Designing an antibody against a bacterial DUF4426 domain

How does an antibody grip a surface made mostly of strands, where greasy side chains sit among charges of both signs and backbone groups look for hydrogen bonds? That is the problem posed by this site on a bacterial DUF4426 domain-containing protein. All structures and outcomes here are computed, and none comes from an experiment.

The target: MNTSRILCFLFLCMYSKVTPAAQYLDHGEHRIHYTTFSSMIIPPDVAKAHNIVRSEQRVILNLSVLKLDQSIPVLISGHVTNLLNQRFKLTFNEVVESDALYYLAHHQALEHDTLRYDILVKLTTDEAVPIKFLRRYD

The starting antibody Fv: VH: QVQLQESGPGLVKPSETLSLTCTVSGGSISSSLLSWIRQPPGKGLEWIGYILSKRRTNYNPSLKSRVTISVDTSKKQFSLKLSSVTAADTAVYYCARFSRETLEEERLIWGQGTMVTVSS VL: QSALTQPASVSGSPGQSITISCTGTSSDVPYDPAVSWYQQHPGKAPKFMIYDDDERPSGVSNRFSGSKSGNTASLTISGLQAEDEADYYCSSGTGSNVPAFGGGTKLTVL

Predicted starting complex, target first:
């Protein structure tokens, strides 16, 4: 199993499992899936292939957009804001695996912080969907 | 409704330690930024420092050698100790709590403030 | 830590709009500092008016609005009322170890 297929497998497993941290938002014919997970669950060779530093304080944000159950490319921007009012820009990298298309960003989350996520998914030039949520890192 | 109240001596002698306690009522202190801020008479606001959820403290560099902030979760209290005080430490002292409960409940709550005079 | 500059005072007449500036909100840090605004009446604790540059906490009138562009944040008060006469402070995450406060602006309503 190569590095890219390991990430695709993790992506598919996340789609088949609904956790309290995994959510989706429907907008018209689109469904936007988003979830966060620890960078420590990614095998080291996979993390290296995607320039992800594995650590207890490094979090992965996975986002995908489906239209009629098919993943589609979009433009994504956003940031996370910690309790100290420090905003950190999220850089989303596109990952293509077979017929799956998803986006990965990573950021620091310090112990005992509460982060606010503000994400904007541009479906078309004139249509953008805001995604906002909190994560507590105890 | 969450409320904060400062308590401690209003008069402190020079060279002694200023000690204040902030009591939080009506809510939890978990996953919160707990801060001390002061305001000398007729002057602006100055951050003293904060503690993040019991463990992570940061202090204003100008005060760092003299400041300790601590938390007692069982009493829902957090405290300020400022050692070796001088007249320059005379101010109104505020405690404050910042938390994010939901997207709609980002709250920063201040105590009423307590005047501490350092008399020579 | 007092890198945030505010005018010492501003004034306006009832019903007018006024703007209070806060300059120095950008710094050489690896993040984008968010700006907060506080209102303080004499003898009272500060009140949280704006967070995250332009968001209002629950219970704050929509006459108060915030913005940030480049190195400057602004608090705008529309429909000025006598009760708005107070001191106003900006705060930003640009401070060393702790946030920074601006020096404060006294708003007088004529």
């Amino acid at each position: 199993m190569n590095t890219s297929r390991i990430l695709c497998f993790l992506f598919l497993c996340m789609y088949s499992k609904v956790t309290p941290a995994a959510q989706y938002l429907d907008h018209g014919e689109h469904r936007i899936h988003y979830t966060t997970f620890s960078s420590m669950i990614i095998p080291p060779d996979v993390a290296k292939a995607h320039n992800i530093v594995r650590s207890e304080q490094r979090v992965i944000l996975n986002l995908s957009v489906l239209k009629l159950d098919q993943s589609i490319p979009v433009l994504i921007s956003g940031h996370v804001t910690n309790l100290l009012n420090q905003r950190f820009k999220l850089t989303f990298n596109e990952v293509v695996e077979s017929d799956a298309l998803y986006y990965l960003a990573h950021h620091q989350a310090l112990e005992h912080d509460t982060l606010r996520y503000d994400i904007l998914v541009k479906l078309t030039t004139d249509e953008a969907v805001p995604i906002k949520f909190l994560r507590r890192y105890d | 409704q969450v409320q904060l109240q400062e308590s401690g001596p209003g008069l402190v002698k020079p060279s002694e330690t200023l000690s204040l306690t902030c009591t939080v009522s009506g809510g939890s202190i978990s996953s919160s930024l707990l801060s001390w801020i002061r305001q000398p008479p007729g002057k602006g606001l100055e951050w003293i420092g904060y503690i993040l959820s019991k463990r992570r403290t940061n202090y204003n560099p100008s005060l760092k050698s003299r400041v300790t902030i601590s938390v007692d979760t069982s009493k829902k209290q957090f405290s300020l100790k400022l050692s070796s005080v001088t007249a320059a430490d005379t101010a109104v002292y505020y405690c404050a709590r910042f938390s994010r409960e939901t997207l709609e409940e980002e709250r920063l709550i201040w105590g009423q403030g307590t005047m501490v005079t350092v008399s020579s | 830590q007092s890198a945030l500059t505010q005018p010492a005072s501003v004034s306006g007449s009832p019903g007018q709009s006024i703007t209070i500036s806060c300059t120095g909100t950008s710094s050489d840090v690896p993040y984008d500092p968010a700006v907060s605004w506080y209102q303080q009446h004499p003898g009272k604790a500060p009140k949280f008016m704006i967070y995250d540059d332009d968001e209002r906490p629950s219970g704050v009138s929509n006459r108060f609005s915030g913005s940030k562009s480049g190195n400057t944040a602004s608090l705008t008060i529309s429909g000025l009322q006598a009760e708005d006469e107070a001191d106003y402070y900006c705060s930003s995450g640009t401070g060393s170890n702790v946030p920074a406060f601006g020096g404060g602006t006294k708003l007088t309503v004529l």

Numbering runs sequentially along each chain. Antibody residues are marked heavy or light, and all others belong to the target. Each mutant is built on the reference, the best design so far, which stays in place unless it is beaten.

Q: Light A34, in CDR-L1, lies against N85 and R87 and shares a backbone-to-backbone hydrogen bond with N85. Is A to P at position 34 predicted to outperform the reference?

A: No, it is predicted to underperform. Proline still touches both residues and bonds to N85, but the backbone pairing is gone. Its lack of an amide hydrogen may be the reason.

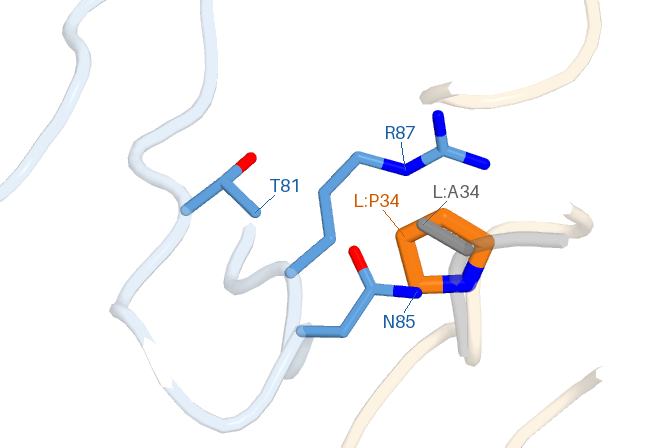
Light A to P at position 34 beside T81, N85 and R87, with the old side chain gray, the new one orange and target residues blue. The close-ups each come from a single predicted structure, whose polar contacts are dashed; the text goes by what most predictions agree on, which may be fewer bonds.

Q: Heavy L103, in CDR-H3, rests on K132, F133 and L134. Where does L to K at position 103 stand?

A: Behind the reference, by prediction. Lysine only grazes L134, so the lost packing is the likely cost.

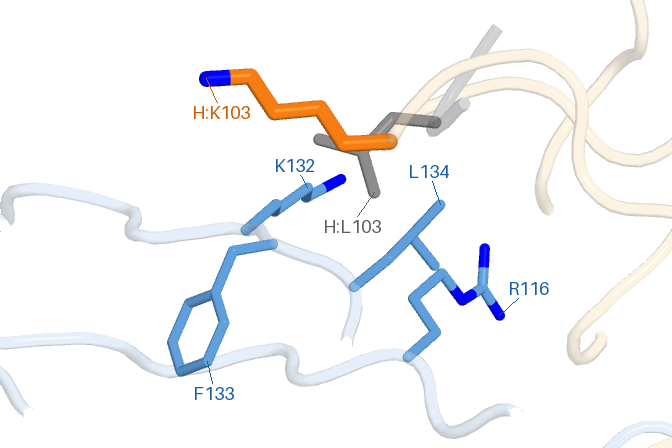
Heavy L to K at position 103, with R116, K132, F133 and L134.

Q: Does L to F at heavy position 103, replacing that same leucine on K132, F133 and L134, improve predicted affinity?

A: No, predicted affinity drops. The ring keeps K132 and F133 and reaches R116 and D118, but leaves L134. In this setting the exchange apparently does not pay.

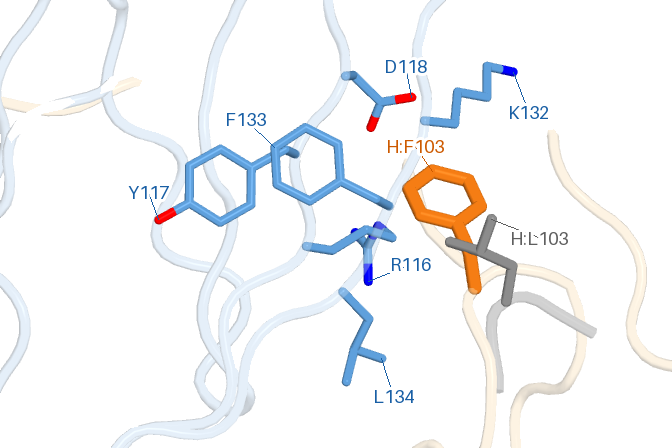
Heavy L to F at position 103, with R116, D118, K132, F133 and L134.

Q: Light D52, in CDR-L2, forms a salt bridge with R87 but sits near the like charge of D118. Is D to G at position 52 at least as good as the reference?

A: Yes, it is predicted to match it. Glycine hardly reaches R87. Losing an attraction and a repulsion together may roughly cancel.

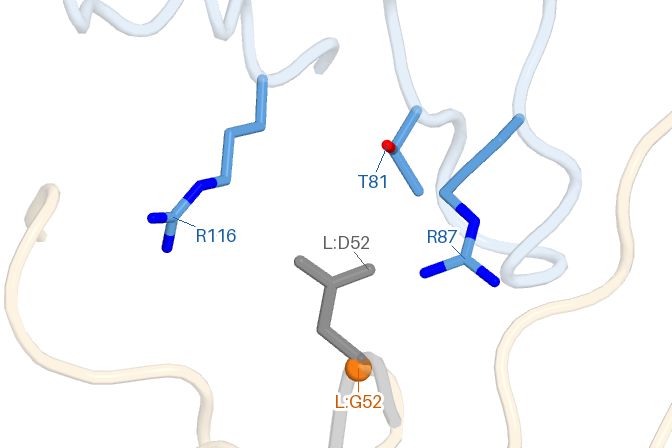
Light D to G at position 52, with T81, R87 and R116.

Q: Back at light A34, which touches N85 and R87, is A to W at position 34 expected to beat the reference?

A: No, it is expected to do worse. Tryptophan keeps the backbone pairing, adds packing on H79 and T81, and hydrogen-bonds to T81, while light D52 loses its bridge to R87. The ring may be too bulky, though the contacts do not establish this.

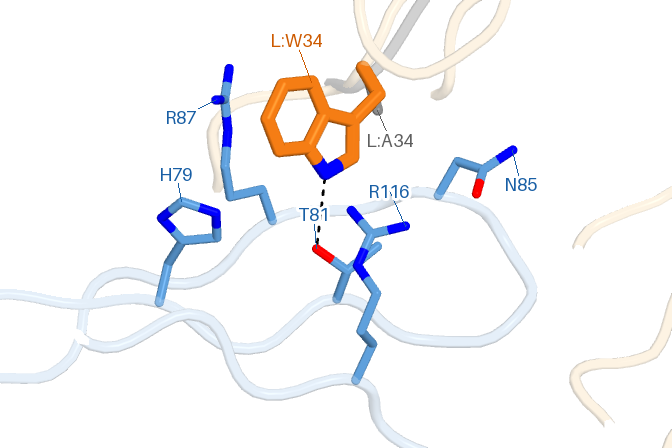
Light A to W at position 34, with H79, T81, N85 and R87.

Q: Light D32, in CDR-L1, holds R87 by backbone pairing, packing and a salt bridge. Where does D to Q at position 32 land?

A: It is computed to fall behind. Only the backbone bond survives, and heavy R55 also loses its bridge to E111. Neutral glutamine probably cannot replace a negative charge beside R87.

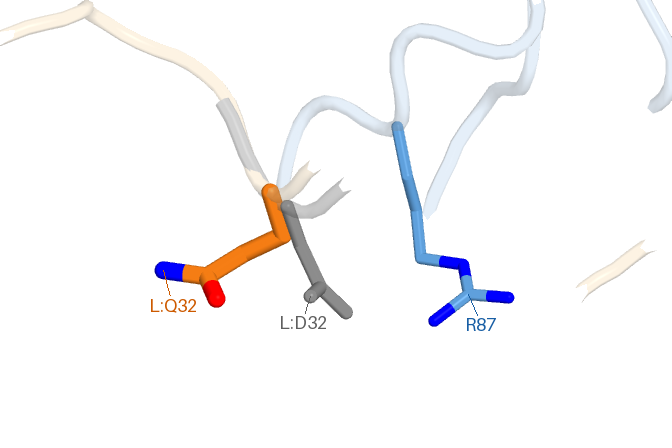
Light D to Q at position 32, with R87.

Q: Light D52 lies near both R87 and D118. Does D to E at position 52 raise predicted affinity?

A: No, predicted affinity is steady. Glutamate keeps the attraction and the repulsion, and adds packing and a hydrogen bond with T81. With glycine also level, this side chain seems to matter little.

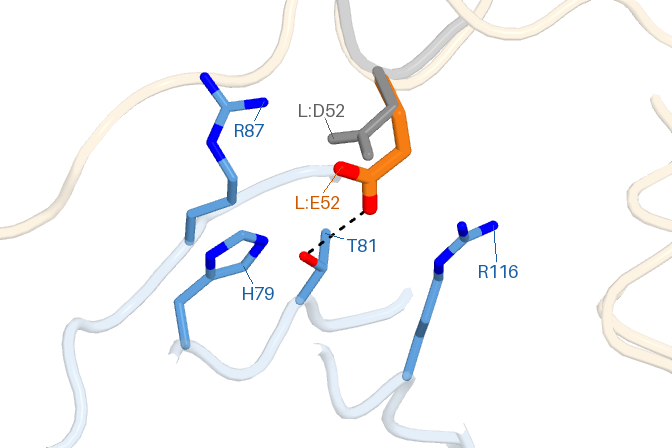
Light D to E at position 52, with H79, T81, R87 and R116.

Q: Heavy R100, in CDR-H3, hydrogen-bonds to the backbones of T81, N82 and T114 and lies against T81, L83, T114, R116 and L134. Does R to A at position 100 at least equal the reference?

A: No, it is predicted to fall short. Alanine merely brushes T114, L134 and R136. New polar contacts elsewhere apparently cannot replace arginine's bonds and packing.

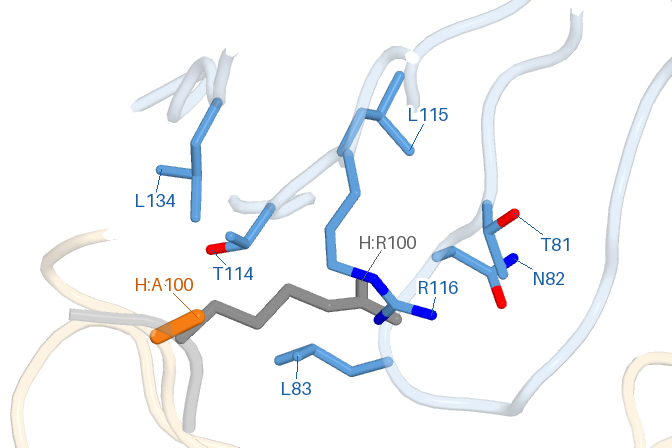
Heavy R to A at position 100, with T81, N82, L83, T114, R116 and L134.

Q: Heavy L33, in CDR-H1, nestles against L83 and L84. Is L to P at position 33 predicted to outperform the reference?

A: No, it is predicted to do far worse, and the model cannot place the antibody reliably. Proline may distort the local backbone or spoil the hydrophobic fit, but there are no dependable contacts to judge by.

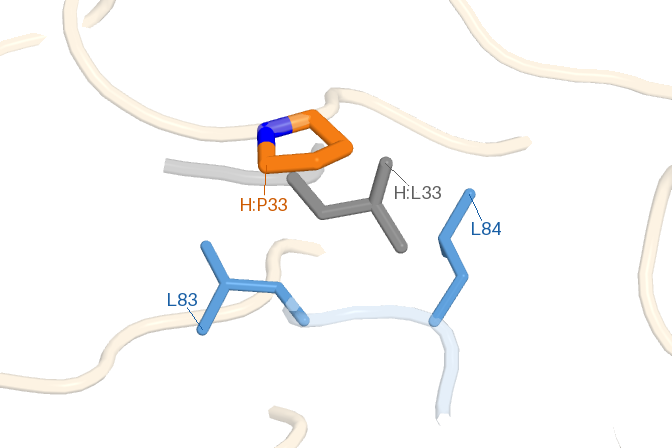
Heavy L to P at position 33, with L83 and L84.

Q: Light A34 still sits against N85 and R87. Where does A to L at position 34 stand?

A: Ahead, by prediction, and this mutant becomes the reference. Leucine keeps the same partners and backbone pairing, though light D52 again loses its bridge to R87. The contacts do not explain the gain. Plausibly leucine fills space better than alanine, without tryptophan's bulk or proline's backbone limits.

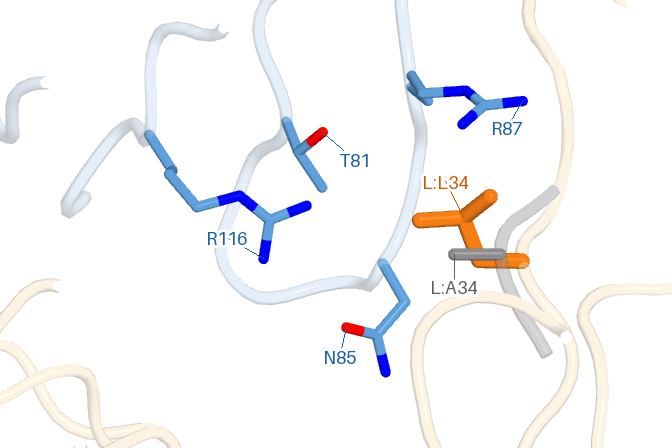
Light A to L at position 34, with T81, N85, R87 and R116.

Q: Heavy R100 still bonds to the backbones of T81, N82 and T114, and now also to R136 through its own backbone. Does R to L at position 100 improve predicted affinity?

A: No, it drops in the model. Leucine lies against L83, R116 and L134 but makes none of those bonds, and heavy E106 loses its salt bridge to R116. Taken with alanine, this suggests that packing cannot substitute for arginine's hydrogen bonds.

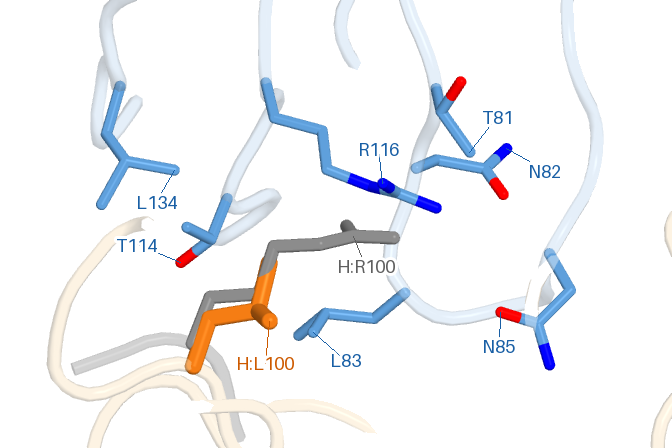
Heavy R to L at position 100, with T81, N82, L83, T114, R116 and L134.

Q: Light Y31, in CDR-L1, hydrogen-bonds to Q86 and leans on Q86 and F88. Does Y to H at position 31 hold up against the reference?

A: No, it is expected to fall short. Histidine makes the same contacts, so they leave the decline unexplained. Its smaller, more polar ring may cover F88 less well.

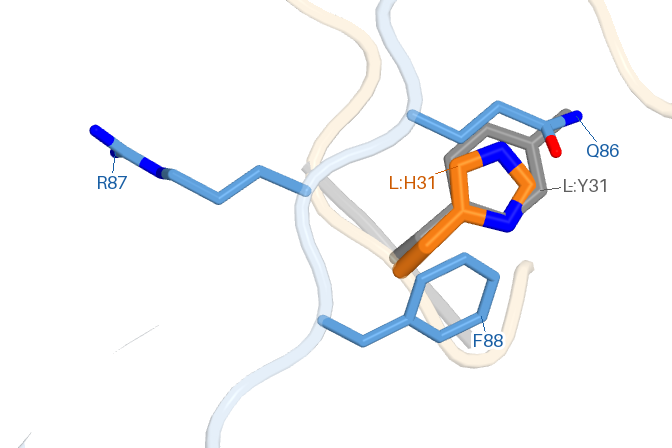
Light Y to H at position 31, with Q86, R87 and F88.

Q: Is Y to S at light position 31, replacing that same tyrosine on Q86 and F88, predicted to beat the reference?

A: No, it is predicted to trail by a wide margin. Serine pairs with the backbone of R87 but leaves Q86 and F88, and light D32 stops packing on R87. The order of tyrosine, histidine, then serine suggests that a large ring matters here.

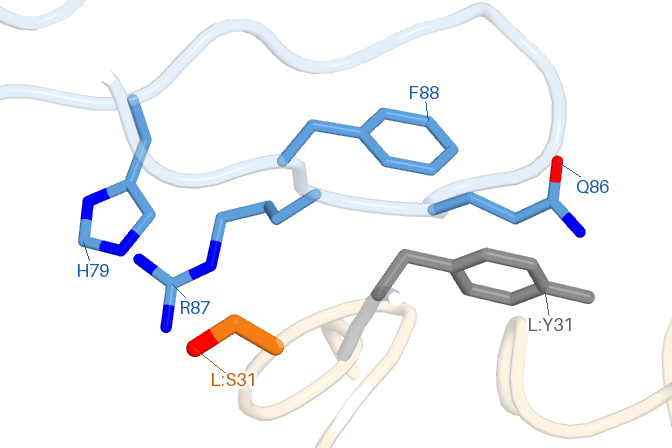
Light Y to S at position 31, with Q86, R87 and F88.

Q: Heavy S31, in CDR-H1, hydrogen-bonds to D138. Where does S to Y at position 31 stand?

A: It is computed to be ahead, and becomes the reference, carrying light L34 with it. Tyrosine keeps a bond to D138, packs against H112, R136 and D138, and bonds to T114 through its backbone. Covering more surface while keeping a hydroxyl probably explains the gain.

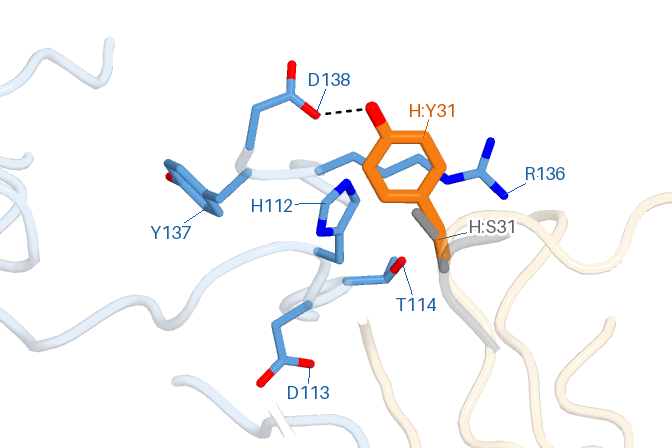
Heavy S to Y at position 31, with H112, T114, R136 and D138.

Q: Heavy L103 still rests on K132, F133 and L134. Does L to R at position 103 raise predicted affinity?

A: No, predicted affinity holds steady. Arginine lies along K132 and F133 and bonds to the backbone of K132, perhaps offsetting their like charges and the loss of L134. Lysine kept almost no contact, although it was tried on an earlier reference.

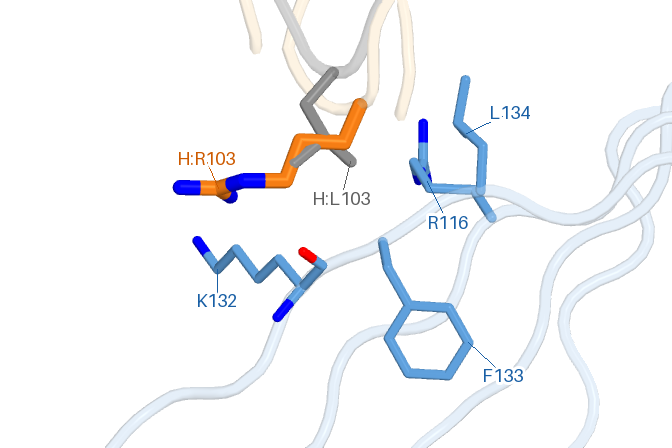
Heavy L to R at position 103, with K132, F133 and L134.

Q: With heavy L103 on those same partners, is L to F at position 103 at least as good as the present reference?

A: Yes, it is predicted to match it. The ring again trades L134 for R116 and D118. The contacts do not show why the earlier penalty disappears, but an edit's effect can depend on the rest of the design.

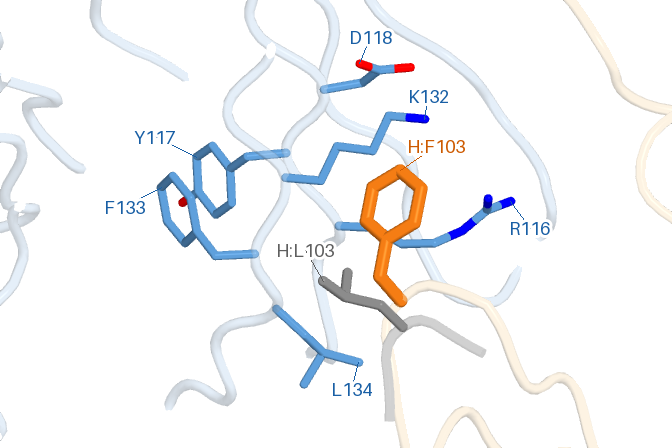
Heavy L to F at position 103, with R116, D118, K132, F133 and L134.

Q: Heavy F98, in CDR-H3, sits against L83. Is F to I at position 98 expected to outperform the reference?

A: No, the prediction puts it on par. Isoleucine scarcely reaches L83, which suggests that this contact contributes little.

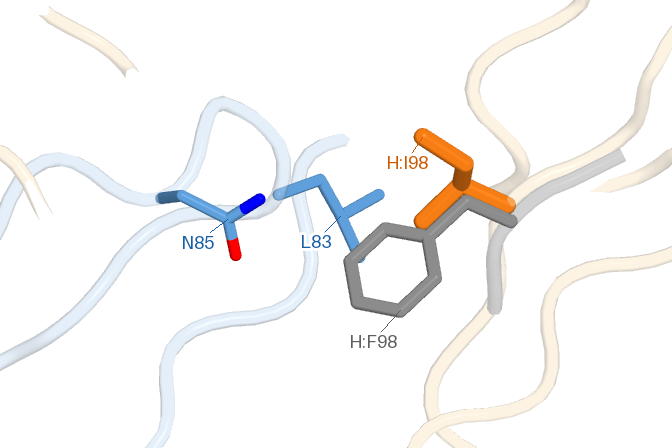
Heavy F to I at position 98, with L83 and N85.

The best design carries two edits, light A to L at position 34 and heavy S to Y at position 31. It is predicted to bind better than the start, with a confidently modelled interface.

Its sequence: VH: QVQLQESGPGLVKPSETLSLTCTVSGGSISYSLLSWIRQPPGKGLEWIGYILSKRRTNYNPSLKSRVTISVDTSKKQFSLKLSSVTAADTAVYYCARFSRETLEEERLIWGQGTMVTVSS VL: QSALTQPASVSGSPGQSITISCTGTSSDVPYDPLVSWYQQHPGKAPKFMIYDDDERPSGVSNRFSGSKSGNTASLTISGLQAEDEADYYCSSGTGSNVPAFGGGTKLTVL

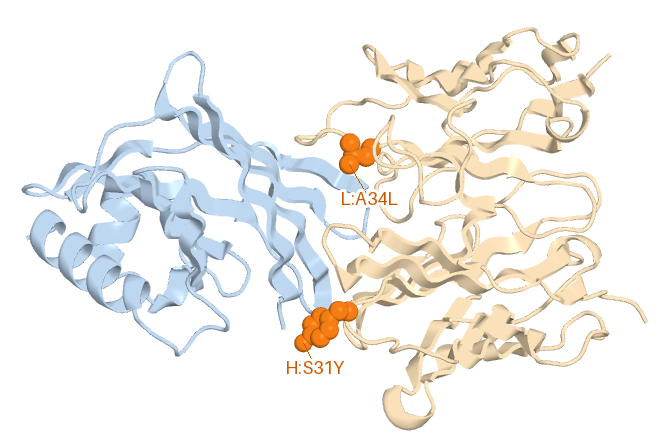
The final complex, with the target pale blue, the antibody pale orange and the side chains that differ from the start as orange spheres.

So what does this target want? On the heavy chain, the predictions favor arginine at 100 to bond with the backbones of T81, N82 and T114, tyrosine at 31 across H112, R136 and D138, and leucine at 33 against L84. On the light chain, they favor tyrosine at 31 over Q86 and F88, aspartate at 32 beside R87, and a mid-sized hydrophobic residue at 34 that preserves backbone pairing with N85.

Light 52 and heavy 98 appear tolerant. Heavy 103 accepts some large side chains that keep contact with K132 and F133, though none tried beats leucine. The predictions argue against proline at heavy 33 or light 34, tryptophan at light 34, lysine at heavy 103, shrinking light Y31, and neutralizing light D32 or heavy R100.